Reading a nanobody interface on dynein light chain, one replacement at a time

The target is a dynein light chain from a eukaryote, and the binder is a nanobody, a single-domain antibody fragment. Residues are numbered sequentially along each chain.

Target sequence: MSEDMQQEAVEVAQEAMDKYNIEKEIAHHIKKEFDARKGATWHCIVGRNFGSFVTHETKHFIYFYLGHCAILLFKTQ

Starting nanobody, the first baseline: QVQLVESGGGLVQAGGSLRLSCAASGFTSPILLNAWYRQAPGKEREWVAAITTKGGFTKYADSVKGRFTISRDNAKNTVYLQMNSLKPEDTAVYYCYVYSRGDYWGQGTQVTVSA

Predicted starting complex, target first:
């Protein structure tokens, strides 16, 4: 993921967490924003402690911690 | 080589203050996000505070709001946690977290607040 896109992911996630408290609503906001800004199809998972194994488009994957949440965001065709 | 060096922990009486530091070196990509987490004995690690590098946006856990301040010196690649009005409940190992093309964790610094 490019540095600009990583910065955008952090900003959109911050926005979502300022607006919503429920993990599903946070994930929905991030996914919708990235679909709108970057084109479909993005997927987002928000939680505290989870395992994941996903196939994603090259350079379209980020996983980071923000507040009490872990955030996984990636793109598929 | 990436390094996170935490310092500033120790023993302090309730009502006292400490300042934690986390100096980052060896990063080849921009640091986008810094945070502090803590873990008390027998408890899960919990988030304390976060700061973004661009925009300087800060956020705090409710339990520390008004008492703790996160800040960053961009020239030194160092993040600070100023902890005021410390309570025995703040006793924990404090971990520095950095996001820069991946997540990085410090080794932790002990903070002990006596009654």
């Amino acid at each position: 993921m490019s540095e600009d896109m990583q910065q955008e992911a952090v900003e959109v996630a911050q926005e979502a967490m300022d607006k919503y408290n429920i993990e599903k609503e946070i994930a929905h906001h991030i996914k919708k924003e990235f679909d709108a800004r970057k084109g479909a199809t993005w997927h987002c998972i928000v939680g505290r402690n989870f395992g994941s194994f996903v196939t994603h488009e090259t350079k379209h994957f980020i996983y980071f911690y923000l507040g009490h949440c872990a955030i996984l965001l990636f793109k598929t065709q | 080589q990436v390094q996170l060096v935490e310092s500033g922990g120790g023993l302090v009486q309730a009502g006292g203050s400490l300042r934690l530091s986390c100096a980052a070196s060896g990063f080849t990509s921009p640091i986008l996000l810094n945070a502090w987490y803590r873990q008390a004995p027998g408890k899960e690690r919990e988030w304390v505070a976060a700061i973004t590098t661009k925009g300087g946006f800060t956020k705090y856990a409710d339990s520390v709001k008004g008492r703790f301040t996160i800040s960053r010196d961009n020239a030194k690649n160092t993040v600070y946690l100023q902890m005021n009005s410390l309570k025995p409940e703040d006793t924990a190992v404090y971990y520095c977290y950095v996001y820069s093309r991946g997540d990085y964790w410090g080794q932790g610094t002990q903070v002990t607040v006596s009654a």

Every structure and every outcome below is a prediction model's view of the interface, not a laboratory result.

1. Is the K54G, F57L, Y99D variant worse at binding than the baseline? Yes, it is predicted to be far worse, so the baseline stays. In CDR2, K54 packs against the target's Q7 and F57 against its Q14 and D18. In CDR3, Y99 hydrogen-bonds to Q6 and lies against I62 and F64. With all three replaced, the model finds no dependable placement for the binder. A likely contributor is the aspartate, which brings a negative charge to a spot lined by greasy side chains, though the three changes are not separated.

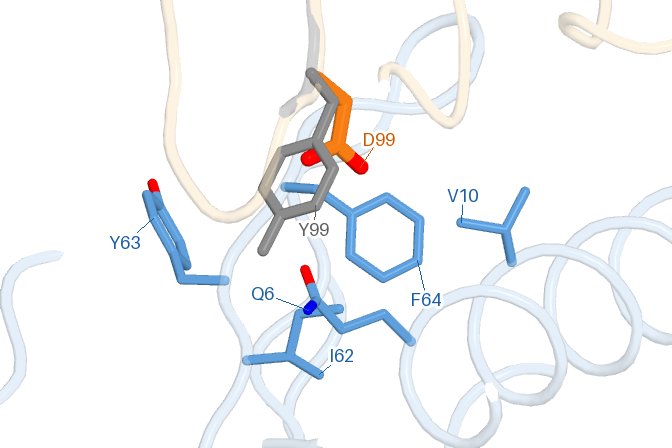
Y99D laid onto the earlier design's pose, with the target's Q6, V10, I62, Y63 and F64 drawn; the old side chain is gray, the new one orange and the target's residues blue. Only one of the repeated predictions is pictured each time, with dashes for its possible hydrogen bonds; the discussion ignores those that don't recur across predictions.

2. Would you be able to tell me whether L32K, L33I, K54R and Y99F together damage the interface between this binder and the target? They do not; binding likely benefits, and all four carry forward. In CDR1, L32 only packs on the target's Q6, while K32 keeps that contact and adds a salt bridge with E3. Next to it, L33 touches L66, and I33 reaches V10 and F64 as well. In CDR2, R54 keeps K54's contact with Q7 and gains a salt bridge with E11. In CDR3, F99 gives up the tyrosine's hydrogen bond to Q6 but adds V10 to I62 and F64. The new charge pairs probably help, since this stretch of the target is acidic, but the gain belongs to the set.

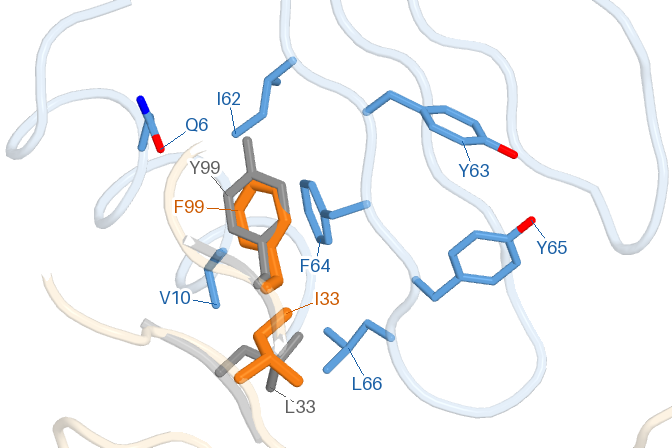
Y99F and L33I, with the target's Q6, V10, I62, Y63, F64, Y65 and L66 drawn.

3. Does S29A, I33A, D103Y improve binding to the target? No, the prediction is worse binding, and the baseline is kept. In CDR1, S29 hydrogen-bonds to the target's E3, and alanine, lacking a hydroxyl, leaves only a faint contact. I33 covers V10, F64 and L66, whereas A33 just grazes L66. In CDR3, Y103 does gain packing on Y63, where D103 had only a slight contact with Y65. The likeliest reading is that alanine is too small to replace isoleucine's greasy contacts, and the new tyrosine does not make up the difference.

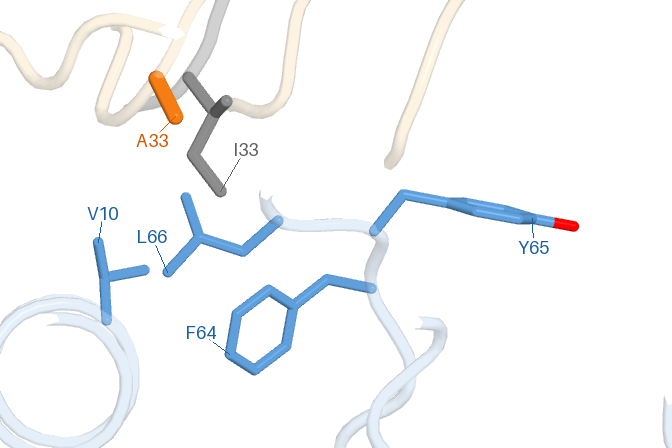
I33A, with the target's V10, F64, Y65 and L66 drawn.

4. How does the R54K, K59S, Y97F variant alter the way the binder recognises the target? Recognition worsens greatly, by prediction, and the baseline is unchanged. Two of these positions are in CDR2: R54 packs on the target's Q7 and pairs with E11, and K59 forms a salt bridge with D18. The third, Y97 in CDR3, packs on Y65 and hydrogen-bonds to its backbone. In the variant the model cannot settle on how the two proteins meet. Lysine keeps the positive charge at 54, so the contacts alone do not show which replacement is responsible.

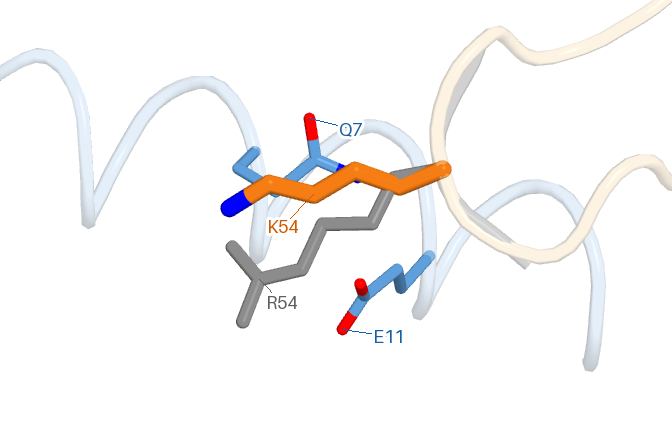
R54K laid onto the earlier design's pose, with the target's Q7 and E11 drawn.

5. Is the K32G, T52S, Y97N variant worse at binding than the baseline? Yes, much worse, according to the model, and nothing is carried forward. K32 in CDR1 holds the target's E3 through a salt bridge and packs on Q6. T52 in CDR2 packs on Q14, and Y97 in CDR3 engages Y65. After the replacements no trustworthy arrangement remains. Glycine has no side chain with which to reach E3 or Q6, which probably matters, but the other two changes may contribute.

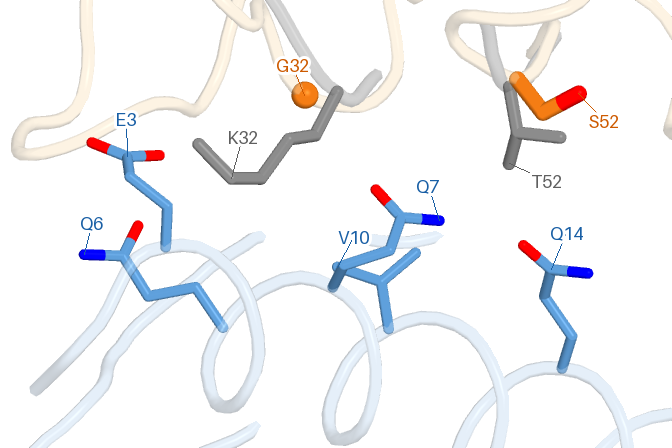
K32G and T52S laid onto the earlier design's pose, with the target's E3, Q6, Q7, V10 and Q14 drawn.

6. Would you be able to tell me whether P30K, T53V and R101G together damage the interface between this binder and the target? No, binding is predicted to improve, and the three become part of the baseline. In CDR1, P30 has only a marginal contact with the target's E3, while K30 hydrogen-bonds to it through its backbone. In CDR2, position 53 has no lasting contact either way. In CDR3, R101 loses its salt bridge with E3, and G101 instead makes a backbone hydrogen bond to Q6. T52 also lets go of Q14. With contacts both won and lost, the list does not fully explain the gain.

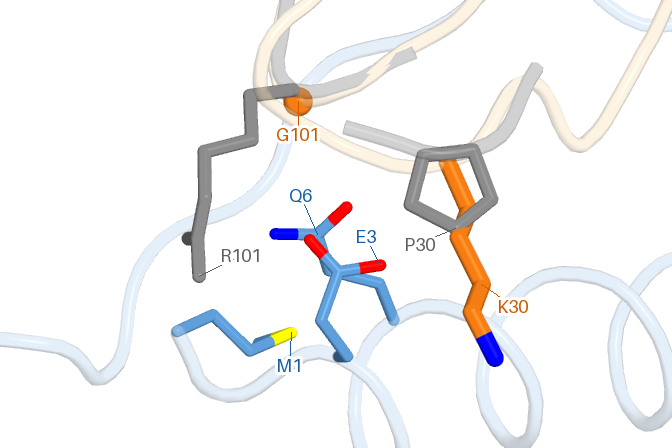
R101G and P30K, with the target's M1, E3 and Q6 drawn.

7. Does I33L, F57V, Y97L, G101Q improve binding to the target? No, it is expected to make binding worse, so the baseline holds. L33 in CDR1 keeps the target's L66 but loses V10 and F64. V57 in CDR2 no longer holds Q14 or D18, as F57 did. In CDR3, L97 has little left of the tyrosine's contact with Y65, while Q101 retains the backbone hydrogen bond to Q6. D103 gains a hydrogen bond to the backbone of Y65. The smaller side chains at 57 and 97 probably cover less of the target.

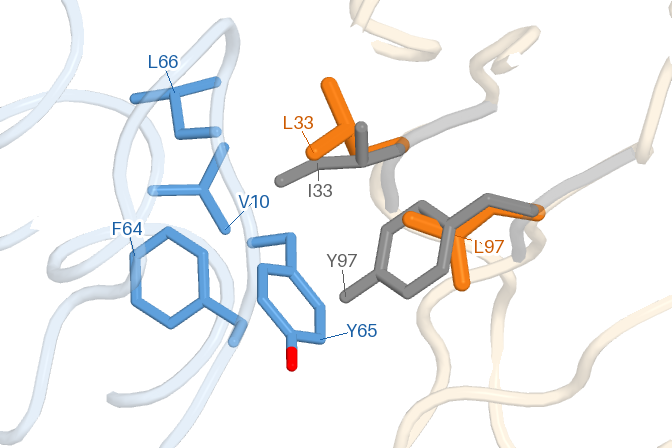
I33L and Y97L, with the target's V10, F64, Y65 and L66 drawn.

8. How does the I33S, R54K, Y97F, G101L variant alter the way the binder recognises the target? Recognition becomes far worse in the model's view, and the baseline stands. In CDR1, I33 spans the target's V10, F64 and L66, while S33 makes only light contact with Y65 and L66. In CDR2, K54 still packs on Q7 and pairs with E11. In CDR3, F97 loses the tyrosine's hydrogen bond and most of its packing on Y65, and L101 loses the backbone hydrogen bond to Q6. Serine, small and polar, is probably a poor substitute among greasy neighbours, though four changes share the result.

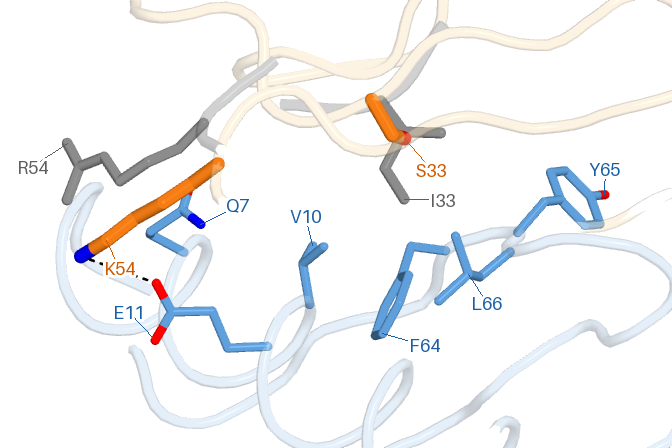
I33S and R54K, with the target's Q7, V10, E11, F64, Y65 and L66 drawn.

9. Is the Y97Q, F99W variant worse at binding than the baseline? No, it is predicted to be better, and both CDR3 replacements carry forward. Y97 packs on the target's Y65 and bonds to its backbone, and Q97 has no lasting contact at all. F99 covers V10, I62 and F64. W99 keeps all three, adds Q6 and hydrogen-bonds to the backbone of Y63. The larger aromatic ring, which can also hydrogen-bond, plausibly outweighs what is lost at 97, although the two changes arrive together.

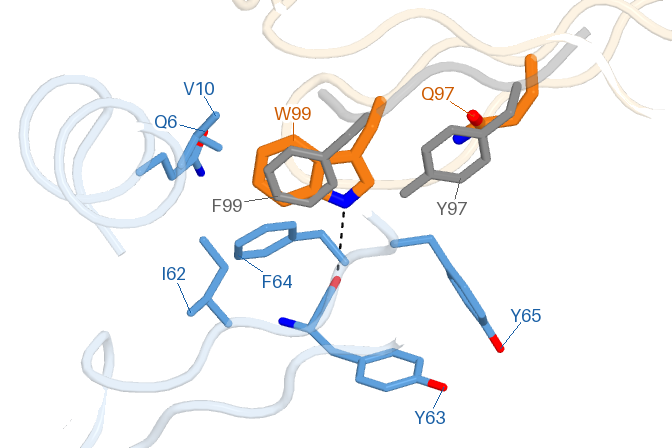
F99W and Y97Q, with the target's Q6, V10, I62, Y63, F64 and Y65 drawn.

10. Would you be able to tell me whether F57L and Q97Y together damage the interface between this binder and the target? Yes, binding likely suffers, and the baseline remains. F57 in CDR2 now packs on the target's Q14, D18 and L66, but L57 keeps only Q14. In CDR3, Y97 packs on Y65 again, where Q97 touches nothing steadily. The smaller leucine probably gives up useful coverage that the returning tyrosine does not repay.

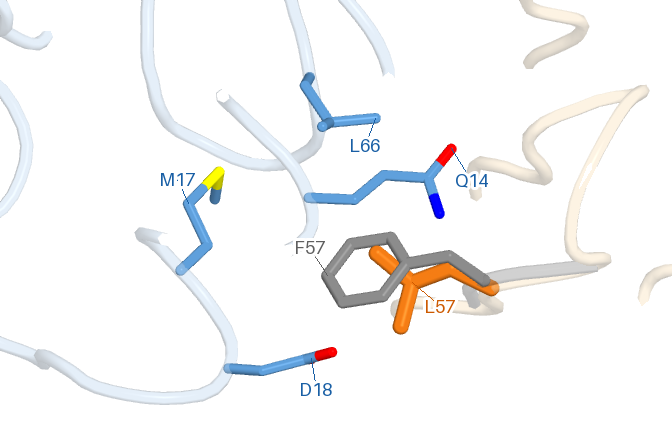
F57L, with the target's Q14, M17, D18 and L66 drawn.

11. Does K30P, R54E, W99E improve binding to the target? No, it makes predicted binding far worse, and the baseline is retained. K30 in CDR1 makes its backbone hydrogen bond to the target's E3, R54 in CDR2 packs on Q7 and pairs with E11, and W99 in CDR3 spans Q6, V10, I62 and F64 while bonding to the backbone of Y63. The model reaches no reliable docking for the variant. Glutamate at 54 would probably repel E11, but its share of the loss cannot be separated from the others.

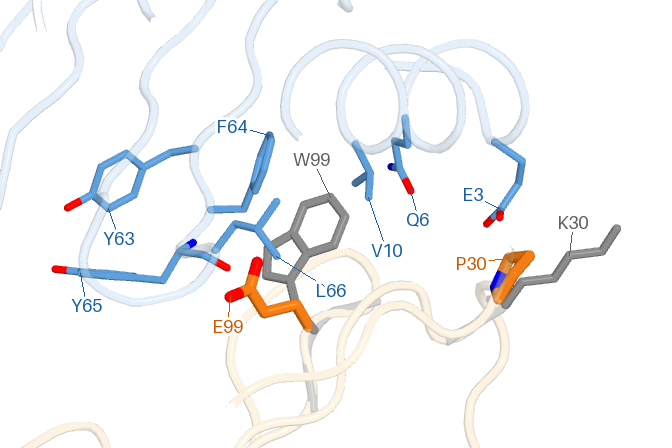
W99E and K30P laid onto the earlier design's pose, with the target's E3, Q6, V10, Y63, F64, Y65 and L66 drawn.

12. How does the S29G, K30P, I33L, R54G variant alter the way the binder recognises the target? Recognition is computed to worsen greatly, leaving the baseline as it was. In CDR1, G29 loses the serine's hydrogen bond to the target's E3, P30 swaps a backbone hydrogen bond for packing on the same residue, and L33 keeps V10 and F64 but not L66. In CDR2, G54 loses both Q7 and the salt bridge with E11. Removing arginine's charge and length probably costs a good deal, within a set of four changes.

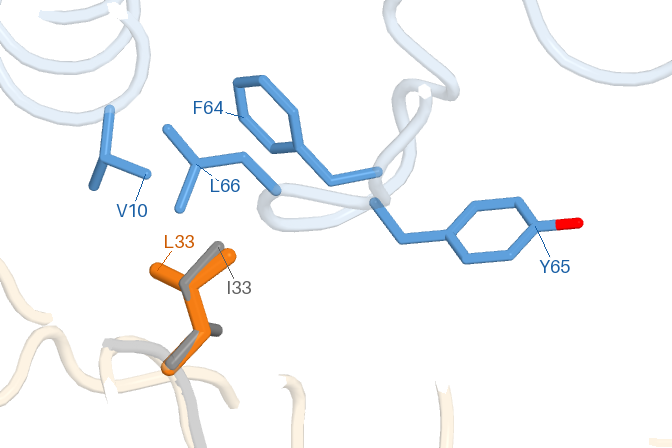
I33L, with the target's V10, F64, Y65 and L66 drawn.

13. Is the N34D, Q97Y variant worse at binding than the baseline? Yes, worse, the model suggests, so neither replacement is kept. Position 34, in CDR1, has no steady contact with the target before or after. In CDR3, Y97 packs on the target's Y65 and bonds to its backbone, which Q97 does not. Elsewhere, K30 loses its backbone hydrogen bond to E3 and T52 its packing on L66. Those losses may matter, but the contacts do not clearly explain the result.

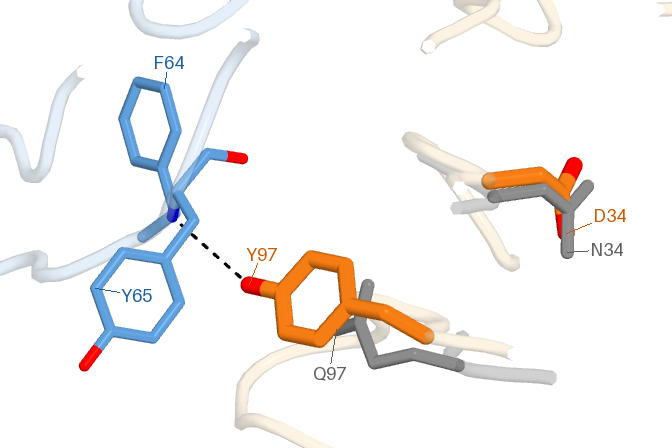
Q97Y and N34D, with the target's F64 and Y65 drawn.

14. Would you be able to tell me whether F57K, K59L and G101S together damage the interface between this binder and the target? No, they likely benefit binding, and all three join the baseline. In CDR2, K57 keeps the target's Q14 but gives up D18 and L66, while L59 packs on L66, where K59 had only faint contacts with M17 and G67. In CDR3, S101 hydrogen-bonds to Q6, which G101 barely reaches. K32 also packs on E3. Leucine probably suits greasy L66 better than lysine does, though no single change can claim the gain.

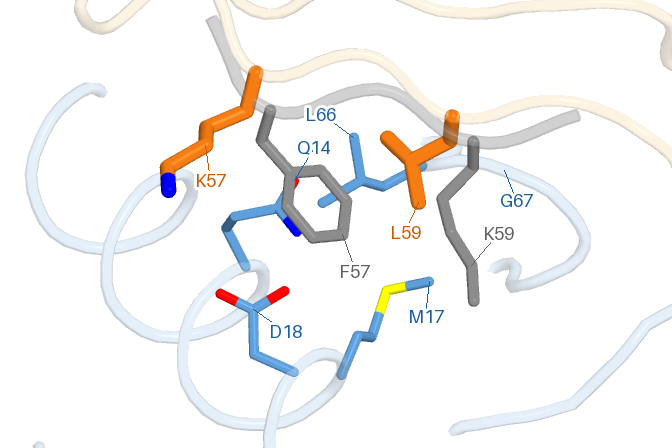
F57K and K59L, with the target's Q14, M17, D18, L66 and G67 drawn.

15. Does K32G, K57E improve binding to the target? No, binding is predicted to be far worse, and the baseline is untouched. K32 in CDR1 is a busy residue, packing on the target's E3, Q6 and Q7, with a salt bridge to E3 and a hydrogen bond to Q6. K57 in CDR2 packs on Q14. Once both are replaced, the model offers no convincing complex. The pair removes one positive charge and turns another negative, probably a poor match for an acidic surface.

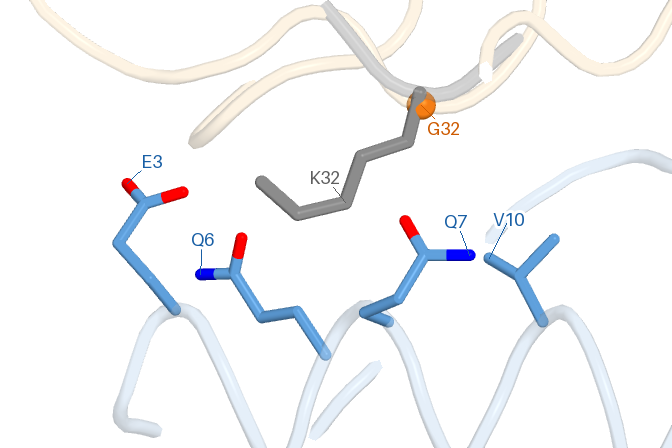
K32G laid onto the earlier design's pose, with the target's E3, Q6, Q7 and V10 drawn.

16. How does the T52S, L59G variant alter the way the binder recognises the target? Recognition worsens greatly, by prediction, and the baseline stays. Both positions are in CDR2. S52 gains a hydrogen bond to the target's Q14, where T52 has only slight contacts, and K57 gains a salt bridge with D18. Against that, G59 loses L59's packing on L66, I33 loses L66 too, and K32 no longer packs on E3. Losing leucine's greasy side chain is the likelier cause, since the change at 52 adds a contact, but the two are not tested apart.

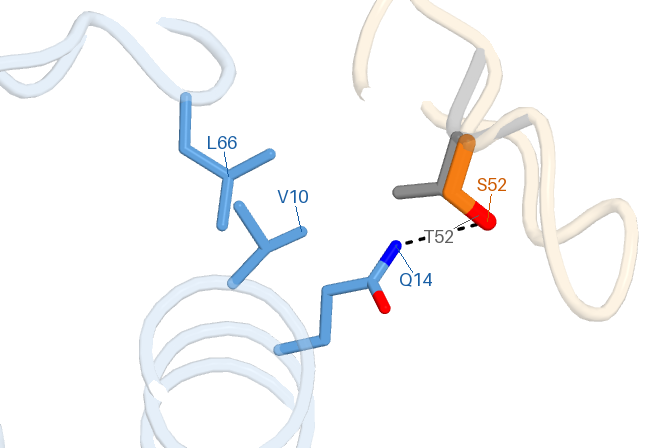
T52S, with the target's V10, Q14 and L66 drawn.

The best design overall is the F57K, K59L, G101S variant, predicted to bind far better than the starting nanobody.

Final nanobody: QVQLVESGGGLVQAGGSLRLSCAASGFTSKIKINAWYRQAPGKEREWVAAITVRGGKTLYADSVKGRFTISRDNAKNTVYLQMNSLKPEDTAVYYCQVWSSGDYWGQGTQVTVSA

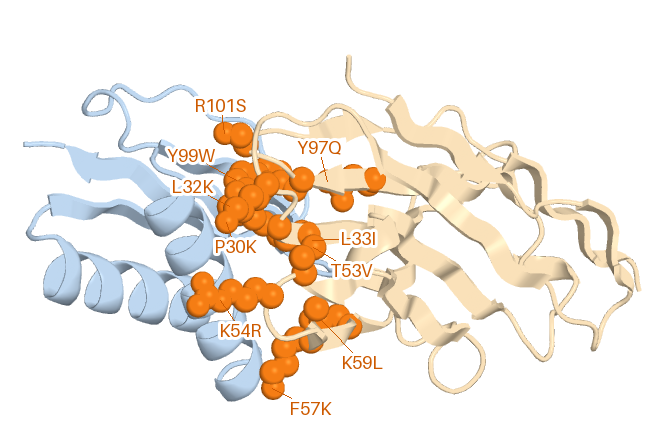
The whole final complex, target pale blue and binder pale orange, with the side chains that differ from the start shown as orange spheres.

What does this target want from a binder? The predictions favor positive charge facing the helix that carries E3 and E11. Lysine at 32 and arginine at 54 supply it, and every variant that puts glycine at 32, or glycine or glutamate at 54, fares far worse. Lysine in place of that arginine also appears only in much weaker variants, always beside other changes. S29 and K30 add hydrogen bonds to E3.

Against V10 and the strand residues I62, F64 and L66, the predictions favor greasy side chains. Position 99 wants a large aromatic, with tryptophan in the best design and acids only in far weaker variants. Isoleucine suits 33 better than alanine, serine or leucine do in the company tested, and leucine at 59 covers L66.

Other positions call for more caution. At 57, lysine appears in the best design and glutamate in a much weaker one, while phenylalanine served earlier. At 101, serine's hydrogen bond to Q6 looks useful. Tyrosine at 97 makes more contacts than glutamine, yet both variants that restore it after W99 arrives are predicted to be worse, so a longer contact list is not by itself a better interface. Above all, avoid acids facing E11 or the greasy strand, and avoid glycine where a side chain carries the contact. Because replacements were nearly always combined, these are leanings to test one at a time.